Researcher: The target is a bacterial DUF2283 domain-containing protein.

Target sequence: MAAYYYLPRRTKDKSYRTRRVEPGLVIDFARDGRPIGIEIVAPDKLTLAAFNRVLREIGFRPLKRVDLAPLIAA

Starting minibinder: GAPDVVEATIKDKKTGEEFTVLAWGTPVGVFLLILTGRSYRRFLRKALSKVRSKSASFDPRKYVEQLREAF

Co-folded model of the target and the binder:
């Protein structure tokens, strides 16, 4: 089981560079340095706090618990 | 309330492998969860290269549609 979180991306954006930022979370960056997604290697180990630390680092507002509910329920 | 979750089965046309996925929107992005499929890491990497956002809304149906076309 694995998951991905798609951030806003343009038609031609591709993952150019990656950075590990928490256990099991990897940020994908487009060539121009914009974050375009977050790989979630172990969804069953993910916490809201850890995911929100990553979102804050890349300049996004935090998610609410309900936004992660389907991951936890799975 | 909980988000509306889209469930879909995506078949890789080359291998015949089926992937059961869940997708749902959030205010700033779309989650994709891969529930089944032995090659889910390969699926995810291909999905990363093929799925593009073409709208300001984060409609999970549009993301699933692109996955069906890519595989």
């Amino acid at each position: 089981m694995a998951a991905y979180y798609y951030l806003p991306r343009r038609t031609k954006d591709k993952s150019y560079r990656t950075r590990r930022v928490e256990p099991g979370l990897v940020i994908d960056f487009a060539r121009d340095g914009r974050p375009i997604g977050i790989e979630i290697v172990a969804p069953d180990k993910l916490t809201l706090a850890a995911f929100n630390r990553v979102l804050r680092e890349i300049g996004f507002r935090p998610l609410k618990r309900v936004d992660l509910a389907p991951l936890i329920a799975a | 309330g909980a988000p509306d979750v889209v469930e879909a089965t995506i078949k890789d046309k080359k291998t015949g492998e089926e992937f059961t996925v869940l997708a749902w929107g959030t205010p700033v992005g779309v989650f994709l969860l891969i529930l089944t499929g032995r090659s889910y890491r390969r699926f995810l990497r291909k999905a990363l290269s093929k799925v593009r956002s073409k709208s300001a809304s984060f409609d999970p149906r549009k993301y699933v549609e692109q996955l069906r076309e890519a595989f």

Modeller: Every structure and outcome here is a computed prediction, not a laboratory measurement.

Researcher: The first candidate changes the binder with W24->F in strand 2, plus V28->W and F58->Y in loops. What happens?

Modeller: Predicted binding is unchanged, so the start remains the working design. F24 still rests on target P70 and L71 but loses tryptophan's hydrogen bond to the D67 backbone. W28 reaches beyond target F60 to L63 and R61, bonding to the latter's backbone, while Y58 stays against target P8. Gains and losses may cancel.

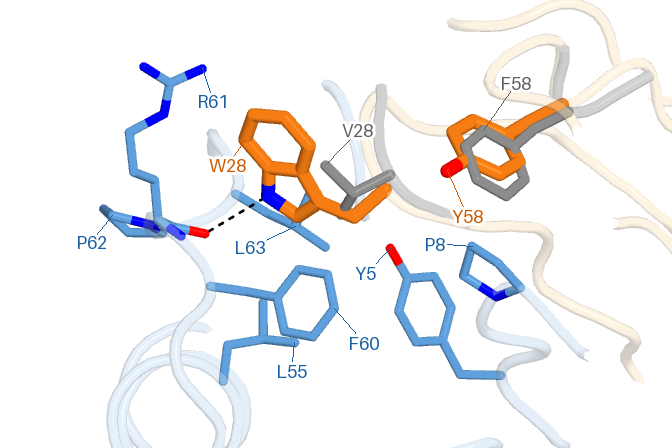
V28->W and F58->Y, with old side chains gray, new ones orange and target residues, including P8, F60 and R61, blue. Dashes in these pictures mark polar contacts in a single prediction; a bond that most other predictions lack is treated as absent in the text.

Researcher: And Y63->H, in the binder's second helix?

Modeller: The calculation has no real preference, and Y63 stays. Either ring lies against target Y6, so the smaller one seems sufficient.

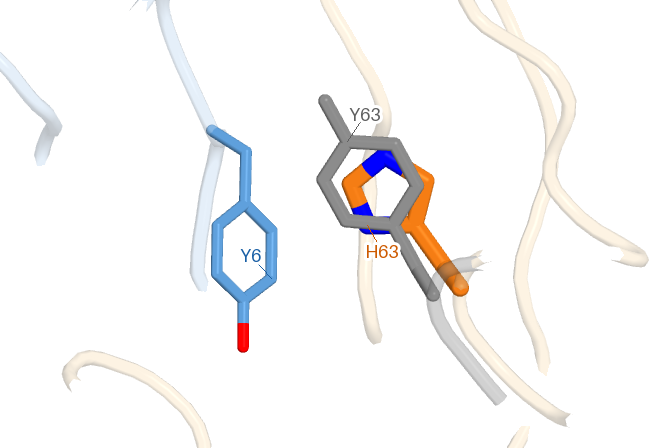
Y63->H beside target Y6.

Researcher: What about F31->I, in binder strand 3?

Modeller: Predicted affinity is about the same, so F31 is retained. Phenylalanine touches target Y5, I40, F51, L63, L68 and L71, whereas isoleucine keeps only Y5. The contacts don't explain why losing so much hydrophobic packing is tolerated.

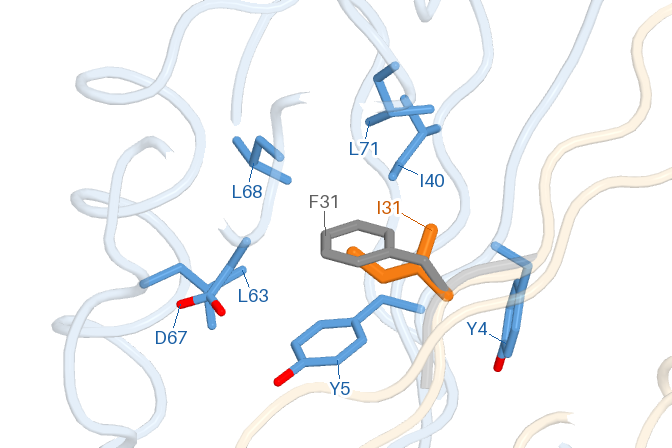
F31->I among target Y5, I40, L63, L68 and L71.

Researcher: Suppose the binder takes G29->A and I34->N in strand 3, with V51->A in a loop.

Modeller: It is far less likely to bind, by the model, and all three are dropped. The pose shifts. Binder positions 29 and 34 lose their backbone hydrogen bonds to target Y5 and A2, and A51 bonds to target Y6 instead of R9. Disturbed strand pairing is a plausible cause, though this candidate isolates no single substitution.

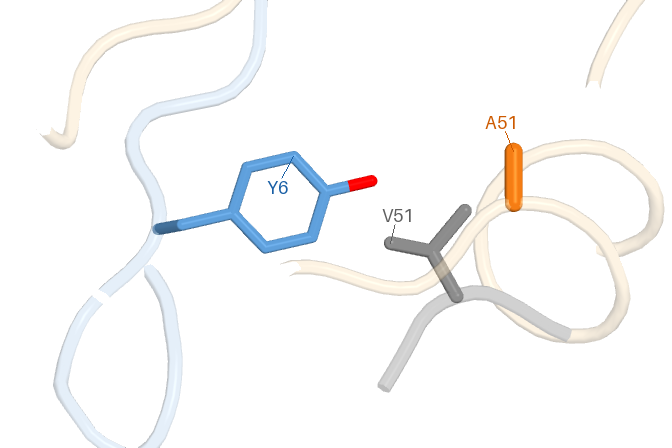
V51->A, one of the three substitutions, beside target Y6.

Researcher: How does V51->A do alone?

Modeller: Predicted binding holds steady, and V51 remains. Alanine still meets target Y6, though without the backbone bond to R9. That points to G29->A, I34->N or the combination as the source of the previous loss.

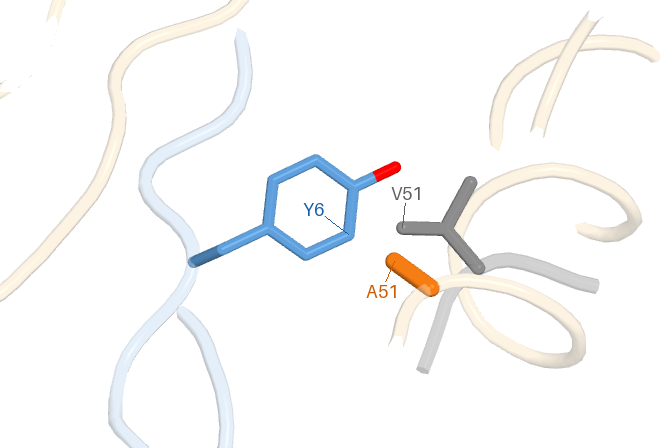
V51->A beside target Y6.

Researcher: What does P27->M do in its binder loop?

Modeller: It makes no real difference to predicted affinity and isn't kept. Proline only grazes target D67, and methionine finds no lasting partner, so its longer side chain appears to add little.

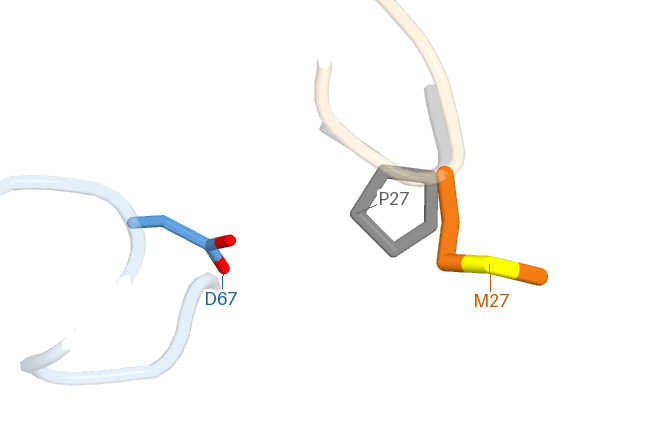
P27->M near target D67.

Researcher: And reversing a binder loop charge with K54->E?

Modeller: Modelled binding is essentially level, so K54 stays. Lysine skims target T11, while glutamate lies against target R10, and binder S53 gains a hydrogen bond to the target's L7 backbone. No salt bridge appears, despite the opposite charges.

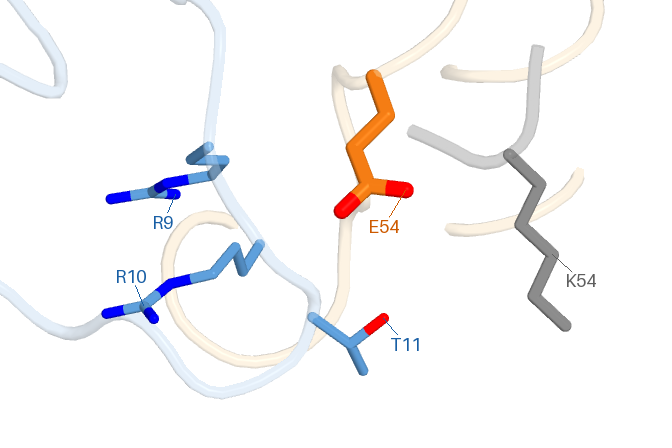
K54->E near target R9, R10 and T11, with the old binder laid onto the new pose.

Researcher: What about G1->F, at the binder's N-terminus?

Modeller: Predicted binding is reduced, and glycine stays. Both residues merely brush target V66, so the contacts offer no explanation.

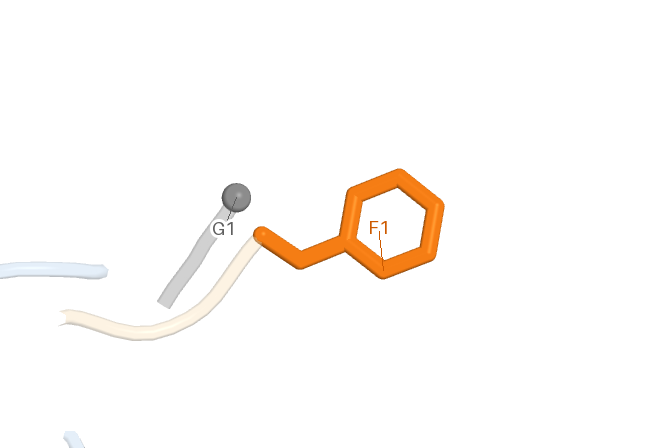
G1->F, with no target residue close enough to draw.

Researcher: How does Y40->P fare in the binder's first helix?

Modeller: It is predicted to bind more tightly and becomes the working design. Tyrosine covers target M1 and A2, proline only M1. Binder L48 gains contact with target Y6, while it and V51 lose backbone bonds to target R9. Proline's restricted backbone may reseat the helix, but the contacts give no clear reason for the gain.

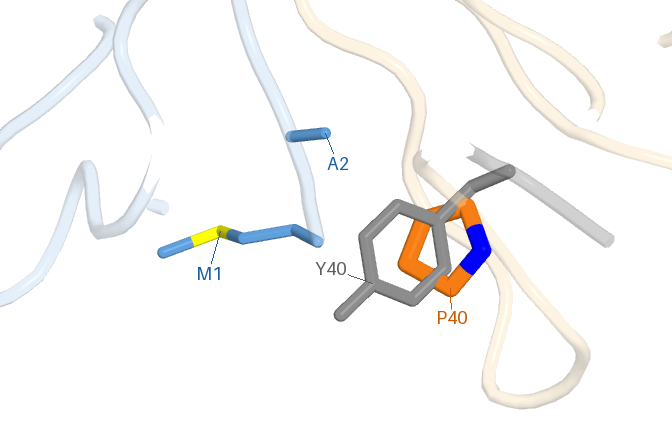
Y40->P beside target M1 and A2.

Researcher: With P40 in place, what comes of L48->K in the same helix?

Modeller: Predicted affinity is higher, and K48 is carried forward. Leucine sits against target Y4 and Y6. Lysine keeps Y4, forms salt bridges with target D28 and E39, and restores the backbone bond to R9. It probably suits this spot because its hydrocarbon stem can lie along a ring while its positive tip reaches the acids.

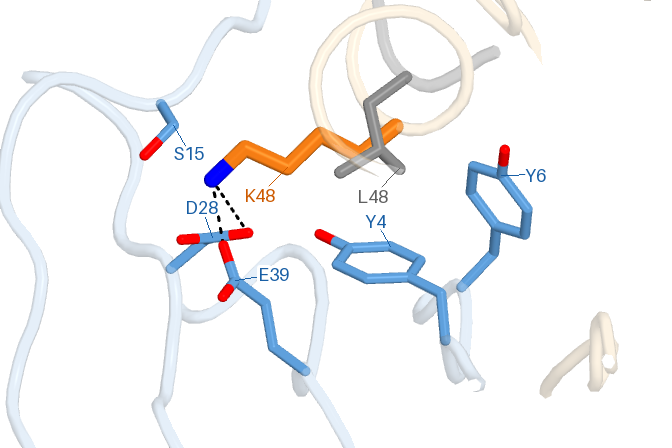
L48->K among target Y4, Y6, D28 and E39.

Researcher: Next, the binder gets V5->F and R52->S in loops, with L44->S in helix 1.

Modeller: The calculation strongly disfavors that set, so it is discarded. F5 keeps valine's contact with target P70. Serine 44 leaves target A3, Y4 and E39 for M1, and serine 52 loses arginine's hydrogen bonds to the target backbone at T11 and D13. Shortening those side chains may be costly, but the effects can't be separated.

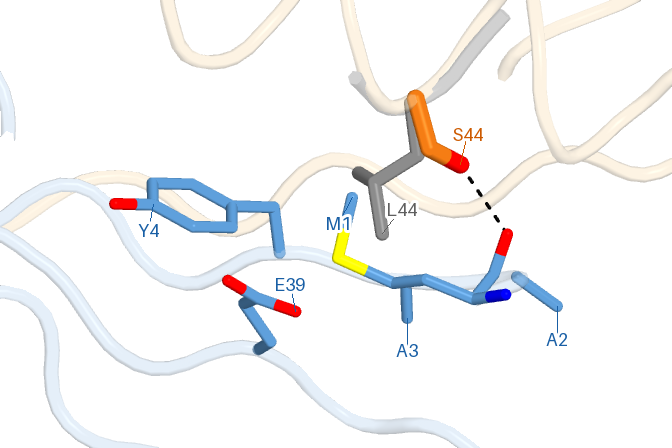
L44->S near target M1, A3, Y4 and E39.

Researcher: What about A2->L, V28->E and S53->D, all in binder loops?

Modeller: Predicted binding is improved, and all three join the working design. L2 reaches target V66, where alanine had no stable contact. E28 stays against target F60 and adds a hydrogen bond to the R61 backbone. Position 53 remains peripheral, brushing target R9 rather than T11. The new contacts may outweigh losses that include binder K48's salt bridge to target E39, but the credit belongs to the group.

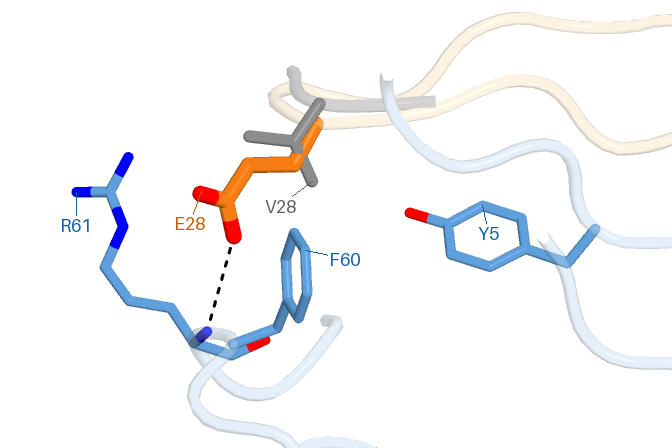
V28->E near target Y5, F60 and R61.

Researcher: From there, what happens with L2->W in the binder's opening loop and A47->G and Y63->W in its helices?

Modeller: Predicted affinity is much lower, and none is adopted. W2 trades target V66 for A69, P70 and A73. Position 47's backbone bond moves from target Y6 to R9, W63 stays on Y6, and binder K48 loses target Y4. Glycine might loosen the helix, or the bulky rings might displace their neighbors.

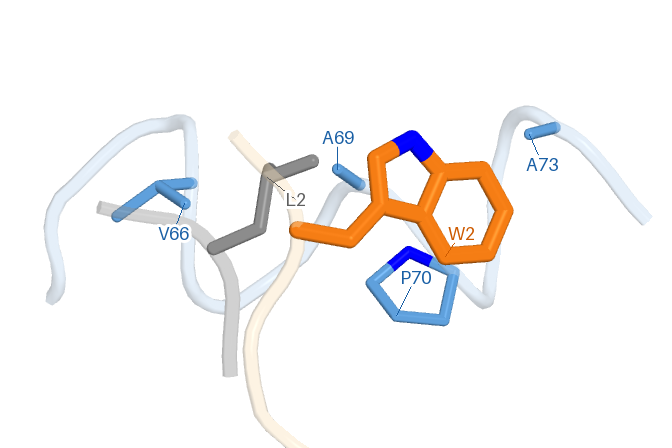
L2->W near target V66, A69, P70 and A73.

Researcher: And W24->Y and I34->W in the binder's strands, with K54->H in a loop?

Modeller: That candidate is predicted to bind far more weakly, so the working design stands. Y24 keeps the bond to target D67 but loses L71. W34 preserves backbone pairing with target A2, and H54 moves from target T11 to P8, R9 and R10. Binder T26 also loses target L63 and D67. Thinner packing in that region may contribute, though no substitution is isolated.

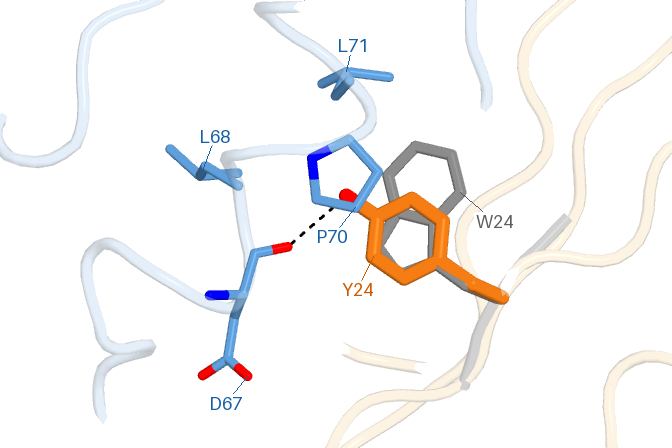
W24->Y beside target D67, L68, P70 and L71.

Researcher: What does the binder's W24->F do by itself?

Modeller: It lowers predicted affinity, so W24 stays. Phenylalanine retains target P70 and L71 but lacks the ring NH to bond with the D67 backbone. The first candidate tolerated this substitution, perhaps because of its companions or the different background.

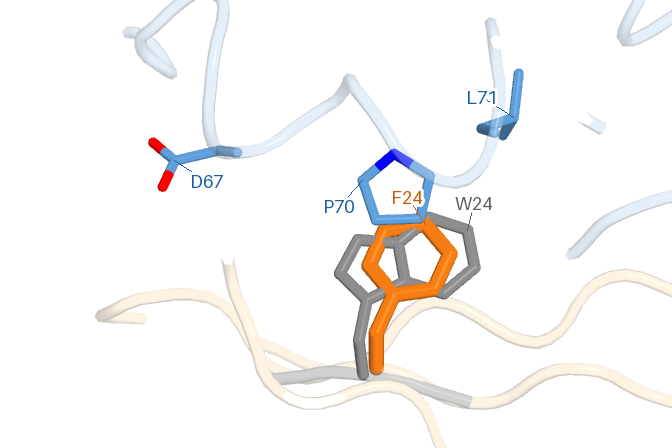
W24->F beside target D67, P70 and L71.

Researcher: And W24->V at that position?

Modeller: The model rates it less likely to bind, and it is set aside. Valine also touches target P70 and L71 without bonding to D67. Tryptophan seems useful for combining that bond with broad packing, which phenylalanine, tyrosine and valine each reproduce only in part.

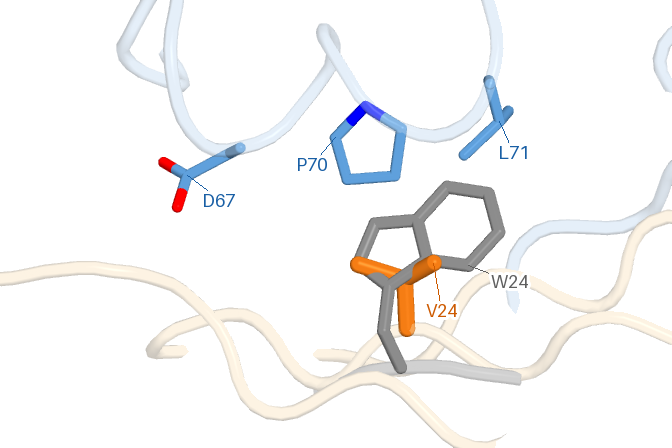
W24->V beside target D67, P70 and L71.

Researcher: Which design comes out best overall?

Modeller: The one carrying A2->L, V28->E, Y40->P, L48->K and S53->D. The calculation favors it far above the start and is confident about its interface.

Final sequence: GLPDVVEATIKDKKTGEEFTVLAWGTPEGVFLLILTGRSPRRFLRKAKSKVRDKSASFDPRKYVEQLREAF

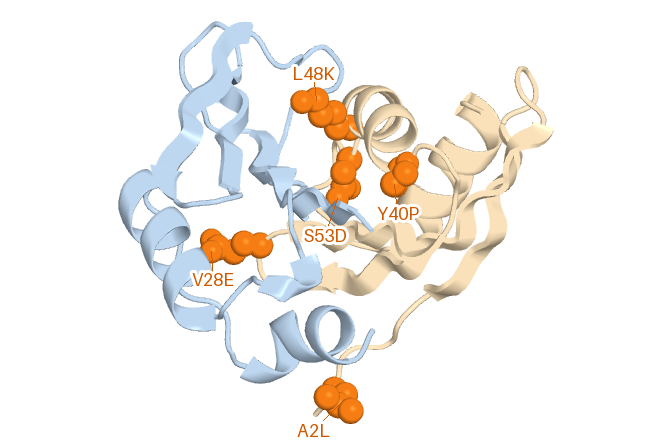
The final complex, with the target pale blue, the binder pale orange and side chains that differ from the start as orange spheres.

Researcher: So what does this target want from a binder?

Modeller: The predictions favor a paired strand, with binder V30, L32 and I34 making backbone hydrogen bonds to target Y6, Y4 and A2. Alongside it, they favor tryptophan at binder position 24, against target P70 and L71 and bonded to D67, and lysine at 48, between aromatic Y4 and acidic D28 of the target. Proline is preferred to tyrosine at binder position 40, while hydrophobic L2 and acidic E28 and D53 are supported only as a set.

Binder positions 27, 31, 51, 54 and 63 each tolerate the single substitution tried. The predictions argue against phenylalanine at position 1 and against giving up W24's hydrogen bond. More tentatively, since the evidence comes from combined substitutions, they discourage disturbing the ends of the paired strand, shrinking L44 and R52 to serine, or putting glycine at position 47.